Mutating an antibody Fv against a bacterial FeoA-like protein

The target is a bacterial ferrous iron transporter FeoA-like domain-containing protein, or one domain of it: MCLLHMKVGEMACIDALNVNSELKKRLNALGFIRDTNICIKNFGLFKSTVQVMINHSFIALRKSEASLIEVHKI

The starting binder is an antibody Fv, with heavy (HC) and light (LC) variable domains: VH: EVQLVESGGGLVQPGGSLRLSCAASGFTFSYYEMHWVRQAPGKGLEWVGWISTFDGETDYADSVKGRFTISADTSKNTAYLQMNSLRAEDTAVYYCARDDARLDYWGQGTLVTVSS VL: DIQMTQSPSSLSASVGDRVTITCRASQDIDYSLAWYQQKPGKAPKLLIYSADRLESGVPSRFSGSGSGTDFTLTISSLQPEDFATYYCQQQYDTPYTFGQGTKVEIK

The predicted pose of the binder on its target:
């Protein structure tokens, strides 16, 4: 499923970044890497943003970015 | 249950226009991207384009750019494929598919035949 | 555009055989590869996503492997219901291109 479709408080594991090389480099630098665990912390209004905990960092993603991240629940 | 139902296929002359619909049910439509994929008779799958239902962004294969337009009406849970300036090579079964970071659900397809 | 090349174009095998199908991308697509099964007159069915993740409800005899440019779909013990055409698709960048397909026939 895409990250956007997770629920607050759920733990997920990254399966792939379905993104081009520029966005992939930026997400990798923020710690979004295959097999990394993430926790969904909050959503902005109308799911405009998704806020996650990854590698001890609190990161906000745009809806359009979160929709490109393949995850599974753990 | 997730369902996608394509409609609007038929016979059309070269240079004509046709609009396909993809009626969606069983999920929150505005949270998913929608894709169109076509398959010419006896041939492989060809990606046509997609739409983001949350911001209306689209992209298209080069073979259809400038002739096809993808849109969505979130109030009707429906995606559309407007096909203009149709050519014989556009003859295909047209599928819509839901994007949940993967194309997990597909419709049954609708046949478009472009012939004199 | 990213080109996807499948091999072989077709194959015949007996029930119980191990079947492998390969897919090569024209550039590095990381893990952003899906495999589909299509039976005549039906829509494609997702089997594998993210190169090696099995879709729910798909039999465990199907598996995927690879990353970067070279990917493989394996059917560990071919069953009669596996007669179909198989497609890979890259999901790395638009246009999200498919391979040309591999037709699997059961002897």
């Amino acid at each position: 499923m895409c990250l956007l479709h997770m629920k607050v408080g759920e733990m997920a594991c990254i399966d792939a970044l379905n993104v081009n090389s520029e966005l992939k480099k930026r997400l990798n630098a923020l710690g979004f890497i295959r097999d990394t665990n993430i926790c969904i912390k909050n959503f902005g209004l109308f799911k405009s943003t998704v806020q996650v905990m990854i590698n001890h960092s609190f990161i906000a993603l745009r809806k359009s970015e979160a929709s490109l991240i393949e995850v599974h629940k753990i | 249950e997730v369902q996608l139902v394509e409609s609007g296929g038929g016979l059309v002359q070269p240079g004509g226009s046709l609009r396909l619909s993809c009626a969606a049910s069983g999920f929150t439509f505005s949270y998913y991207e929608m894709h169109w994929v076509r398959q010419a008779p006896g041939k492989g799958l060809e990606w046509v384009g997609w739409i983001s239902t949350f911001d209306g962004e689209t992209d298209y294969a080069d073979s259809v750019k400038g002739r096809f337009t993808i849109s969505a009406d979130t109030s009707k849970n429906t995606a559309y494929l407007q096909m203009n300036s149709l050519r014989a090579e556009d003859t295909a079964v047209y599928y819509c598919a839901r994007d949940d970071a993967r194309l997990d659900y597909w419709g049954q397809g609708t046949l478009v035949t472009v012939s004199s | 555009d990213i080109q996807m090349t499948q091999s072989p174009s077709s194959l015949s095998a007996s029930v119980g055989d191990r079947v492998t199908i390969t897919c090569r991308a024209s550039q590095d697509i990381d893990y952003s590869l899906a495999w589909y099964q299509q039976k005549p007159g039906k829509a494609p069915k997702l089997l594998i996503y993210s190169a090696d993740r099995l879709e729910s409800g798909v039999p465990s005899r199907f598996s995927g492997s690879g990353s970067g440019t070279d990917f493989t779909l394996t059917i560990s013990s071919l069953q009669p219901e596996d007669f179909a055409t198989y497609y890979c698709q890259q999901q790395y960048d638009t246009p999200y291109t498919f391979g040309q397909g591999t037709k699997v026939e059961i002897k």

Numbering runs sequentially along each chain. Binder residues carry HC or LC, and residues without a prefix belong to the target. All structures and binding effects described here are computed predictions rather than measurements.

The site includes the target's N-terminal M1, C2 and H5, strand residues D15, A16, L17, D35 and E70, loop residues N18, V19, N20 and R34, and helical K24, K63, S67 and L68. At the start, CDR-H3 lies against the N-terminus, N18 and E70, where HC R102 forms a salt bridge. CDR-H1 and CDR-H2 reach H5, K47, K63 and S67. The light chain covers D15 to S21 and makes salt bridges from LC D30 to K24, LC D52 to R34, and LC R53 to D15 and D35.

Each mutant is built on and compared with the reference, the best design so far, which is initially the starting Fv.

What happens when CDR-L3 is changed from Y to V at LC position 92?

Prediction: binding is much stronger. LC Y92 packs against V19 and N20 and hydrogen bonds to the backbone of S21, whereas valine only grazes N18, V19 and N20. The contacts alone do not explain the gain, though a small, beta-branched side chain may let the two loops settle together more comfortably than a bulky ring does. This mutant becomes the reference.

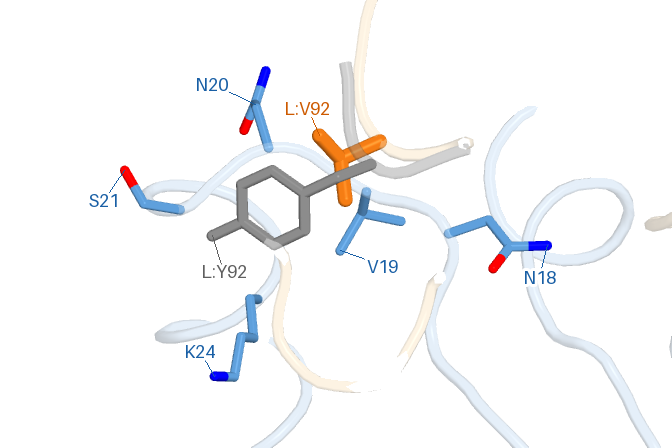
LC Y to V at position 92 beside target N18, V19, N20 and S21, with the old side chain gray, the new one orange and target residues blue. The close-ups each come from a single predicted structure, whose polar contacts are dashed; only those that persist from model to model count as bonds in the text.

What is the effect of A to G at HC position 101, in CDR-H3?

Prediction: binding is reduced. HC A101 packs against C2 and E70, and its backbone hydrogen bonds to N18. Glycine keeps the hydrogen bond but loses the packing. The methyl group probably fills a small space, and removing it may also loosen the loop. Alanine stays.

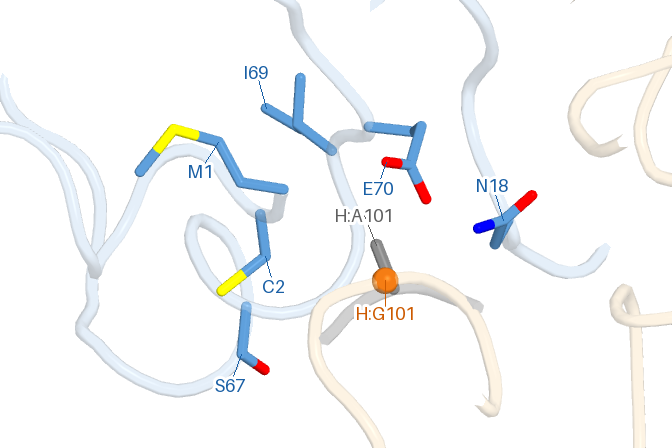
HC A to G at position 101, with target C2, N18 and E70.

How does D to R at HC position 99, also in CDR-H3, affect binding?

Prediction: affinity rises. HC D99 has no persistent contact with the target, and arginine just brushes N18 and L68. Such light contact is a thin explanation; the charge reversal might suit a surface that includes E70, or alter how the loop sits. The mutation joins LC V92 in the reference.

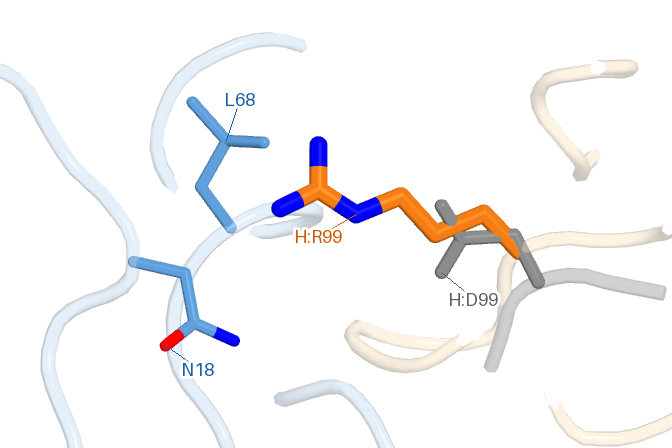
HC D to R at position 99, near target N18 and L68.

What follows from Y to R at LC position 49, in the framework?

Prediction: binding is weaker. LC Y49 packs against E70, and arginine keeps that contact while adding a salt bridge. Hydrogen bonds also appear from HC R102 to N18 and from LC S50 to E70, while LC Q91 stops packing on N18. Since E70 already pairs with HC R102, another positive charge may not repay the cost of shedding its water and replacing a rigid ring. The reference keeps tyrosine.

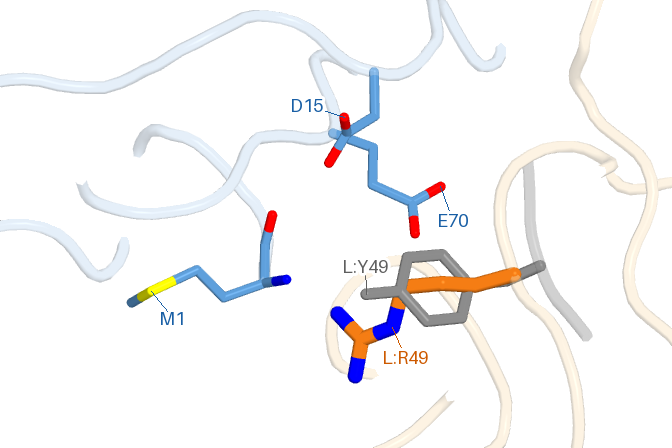
LC Y to R at position 49, with target M1, D15 and E70.

Next door in CDR-L2, what does S to N at LC position 50 do?

Prediction: affinity falls sharply. LC S50 packs against D15, and its backbone hydrogen bonds to R34. Asparagine retains that bond, packs on A16 instead and adds a hydrogen bond to E70. However, packing is lost between LC R53 and D15, LC S32 and N18, and HC Y32 and H5. Losses across both chains suggest that the larger side chain shifts the whole Fv on the target. Serine is retained.

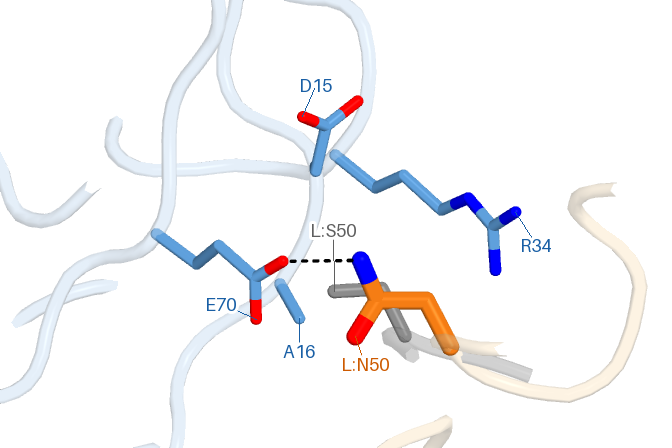
LC S to N at position 50, among target D15, A16, R34 and E70.

How does a mutant with S to F at HC position 30, in CDR-H1, compare?

Prediction: binding is essentially unchanged. Serine and phenylalanine both make only glancing contact with K63, so the ring seems to find no surface to bury itself against. The mutation is not kept.

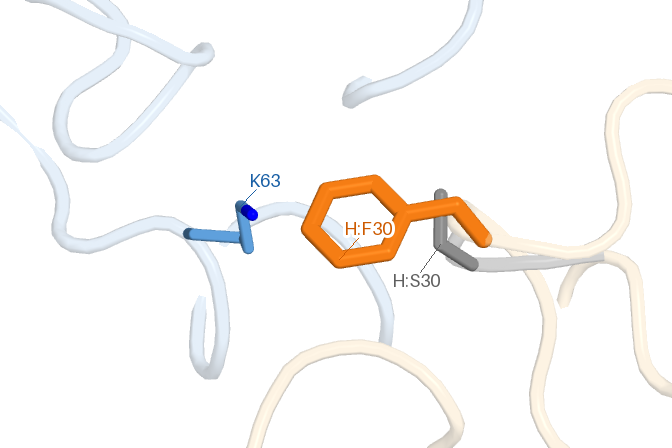
HC S to F at position 30, near target K63.

And what about S to R at HC position 30?

Prediction: this mutation is neutral too. Arginine likewise only skims K63. That a small polar, an aromatic and a charged side chain fare alike suggests an exposed position at the rim of the interface. The reference is unaltered.

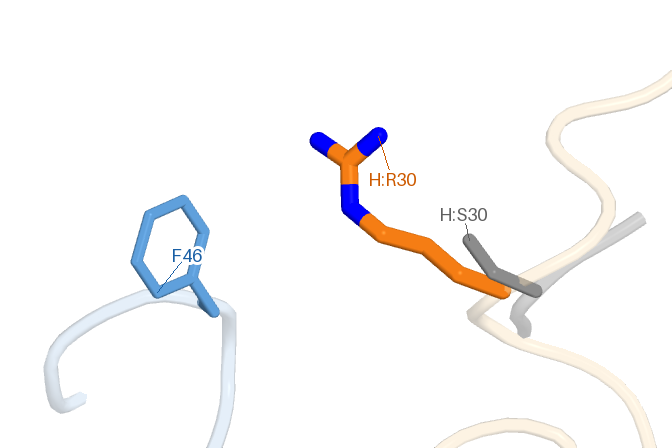
HC S to R at position 30, with target F46.

What comes of Y to P at LC position 31, in CDR-L1?

Prediction: binding is greatly reduced. LC Y31 packs against R34, and proline packs against both R34 and A16. But the neighboring LC D30 loses its packing and salt bridge with K24, gaining only a backbone hydrogen bond to it. Proline restricts the backbone and probably reshapes the loop, and it also removes an aromatic face well suited to lying against arginine. Tyrosine remains.

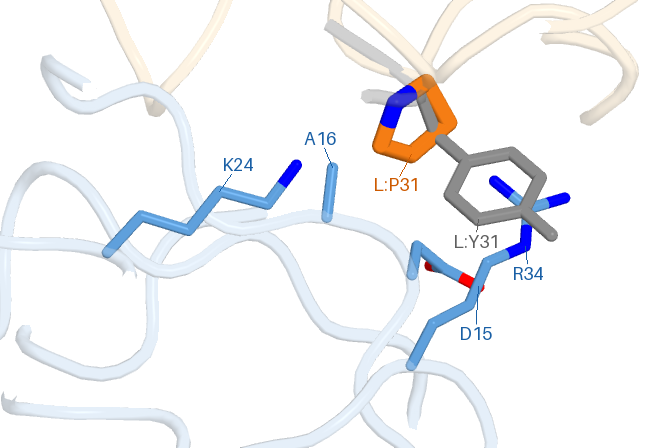
LC Y to P at position 31, with target A16, K24 and R34.

Back in CDR-H3, what is the result of D to R at HC position 100?

Prediction: the mutation is strongly deleterious. HC D100 packs on M1 and hydrogen bonds to H5 and the backbone of C2. Arginine packs on C2 and H5 and still bonds to H5, but gives up M1 and the C2 backbone. HC Y31 also loses its backbone hydrogen bond to H5, HC Y32 its packing on H5, and HC A101 its packing on C2. A short carboxylate can accept a hydrogen bond from a backbone NH, which a long, positive side chain cannot, so the fit around the N-terminus probably loosens. Aspartate is kept.

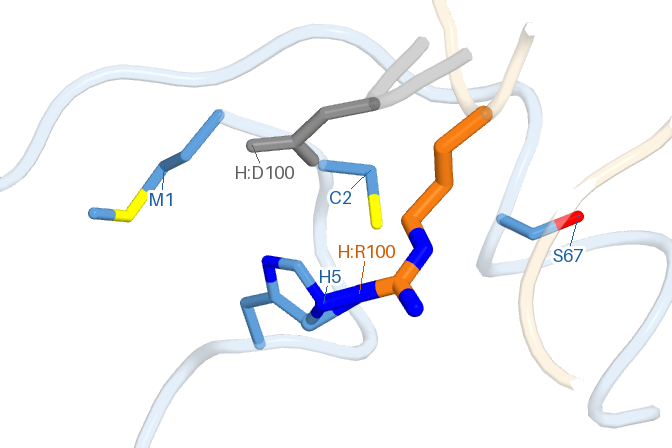
HC D to R at position 100, against target M1, C2 and H5.

Does Q to H at LC position 91, in CDR-L3, alter binding?

Prediction: affinity stays about the same. Histidine packs against N18 as glutamine does, apparently serving equally well. The reference does not change.

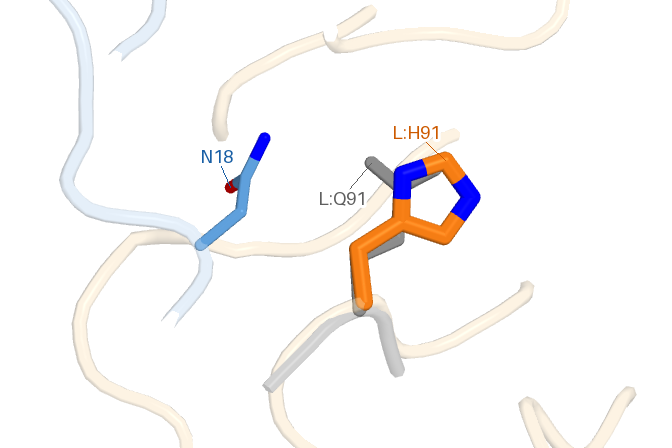
LC Q to H at position 91, beside target N18.

How does Y to F at LC position 49 fare?

Prediction: the mutation is neutral. Phenylalanine preserves the packing on E70. Taken with the arginine mutant, this suggests that the aromatic ring is useful here and the hydroxyl dispensable. The mutation is not carried forward.

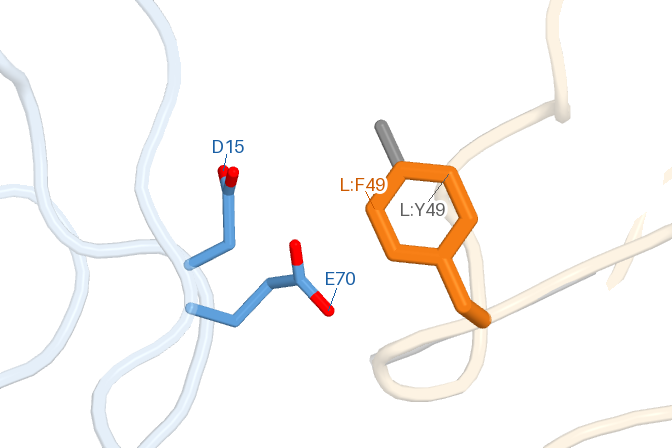
LC Y to F at position 49, with target D15 and E70.

What does A to R at HC position 101 do?

Prediction: binding is far weaker. Arginine still packs on C2 and E70, reaches L68 and hydrogen bonds to the backbone of S67, but alanine's backbone bond to N18 disappears. Elsewhere, HC Y31 gains packing on H5 and LC S50 a hydrogen bond to E70, while LC Q91 loses its packing on N18 and LC V92 a backbone-to-backbone bond with N20. The bulk probably pushes the binder off the N18 loop. With glycine seemingly too small and arginine too large, alanine stays.

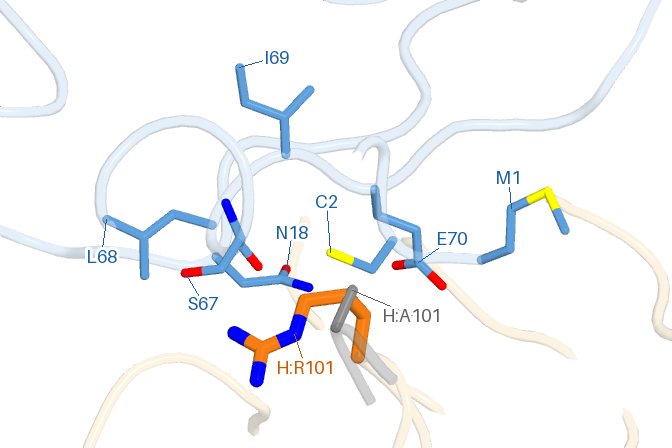
HC A to R at position 101, among target C2, N18, S67, L68 and E70.

What happens with P to R at LC position 95, in CDR-L3?

Prediction: binding is improved. Neither side chain is in steady contact with the target. However, LC D93 gains a backbone-to-backbone hydrogen bond with N18, while the LC V92 bond to N20 and the LC Q91 packing on N18 are lost. The effect is presumably indirect: removing proline may let CDR-L3 meet the target loop differently, though the added charge could also contribute. This mutant becomes the reference.

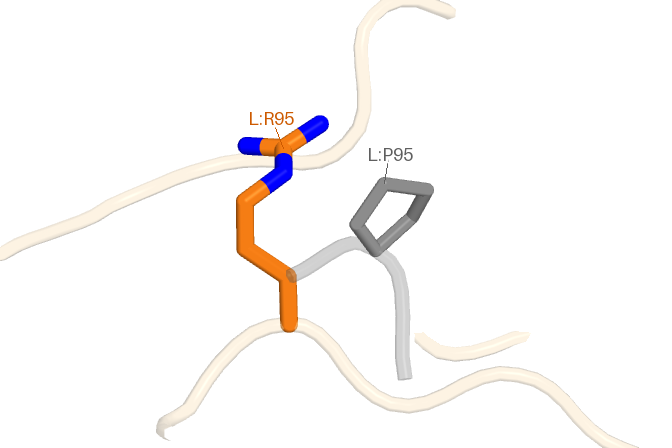
LC P to R at position 95, with no target residue close enough to be drawn.

On this background, what is the effect of Q to L at LC position 91?

Prediction: there is no appreciable change in affinity. LC Q91 now has only marginal contact with N18, and leucine restores the packing. As with histidine, the identity of the side chain seems to matter little. Glutamine stays.

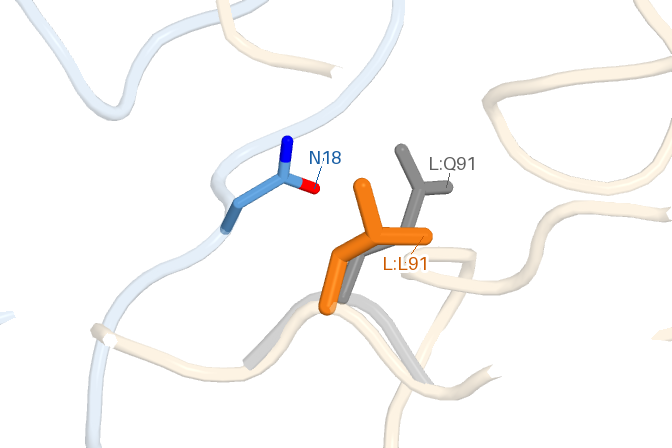
LC Q to L at position 91, beside target N18.

How does F to L at HC position 54, in CDR-H2, compare?

Prediction: binding is about as strong as before. Both residues pack against K63, probably along the nonpolar stem of the lysine, which need not require a ring. The reference keeps phenylalanine.

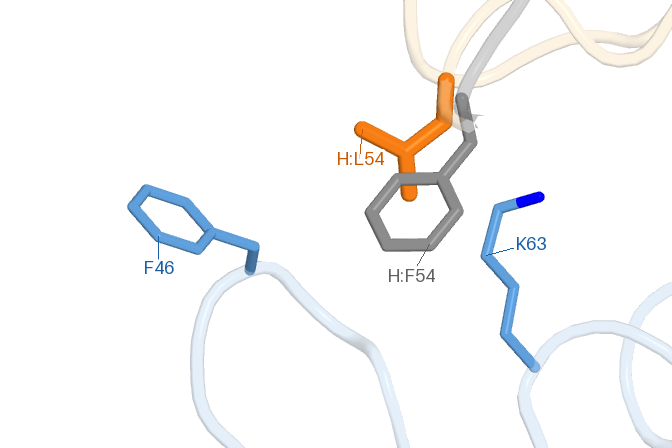
HC F to L at position 54, with target F46 and K63.

The best design overall combines Y to V at LC position 92, D to R at HC position 99 and P to R at LC position 95. Its predicted binding is much stronger than that of the starting Fv, and its interface is modelled with confidence.

Its sequence is: VH: EVQLVESGGGLVQPGGSLRLSCAASGFTFSYYEMHWVRQAPGKGLEWVGWISTFDGETDYADSVKGRFTISADTSKNTAYLQMNSLRAEDTAVYYCARRDARLDYWGQGTLVTVSS VL: DIQMTQSPSSLSASVGDRVTITCRASQDIDYSLAWYQQKPGKAPKLLIYSADRLESGVPSRFSGSGSGTDFTLTISSLQPEDFATYYCQQQVDTRYTFGQGTKVEIK

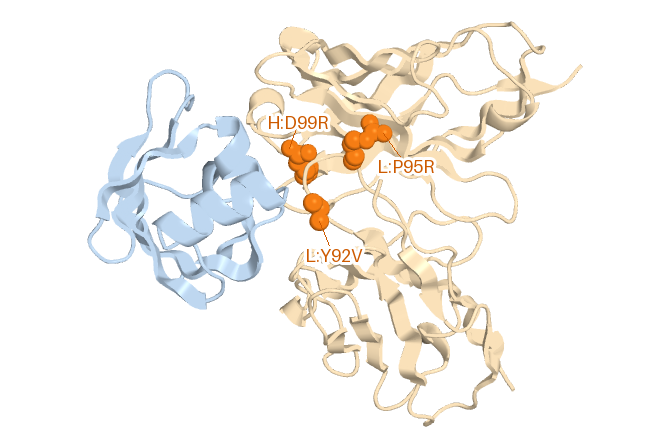
The whole final complex, with the target pale blue, the binder pale orange and side chains that differ from the start as orange spheres.

Against this target, the predictions favor a close fit of short side chains at the center: aspartate at HC 100 for M1, C2 and H5, alanine at HC 101 against C2 and E70, and serine at LC 50 against D15. They favor an aromatic ring at LC 49 against E70, and tyrosine over proline at LC 31 beside R34. The final interface also includes LC S32 on L17 and N18, HC Y31 and HC Y32 on H5, and the salt bridges of HC R102, LC D30, LC D52 and LC R53, though these residues were not themselves mutated.

The predicted gains come from valine at LC 92 and arginine at HC 99 and LC 95, all with little or no side-chain contact with the target. HC 30, HC 54 and LC 91 tolerate the substitutions tried. The predictions argue against bulk at the central positions, glycine at HC 101 and arginine at LC 49, and against trading an established fit for an extra hydrogen bond or salt bridge.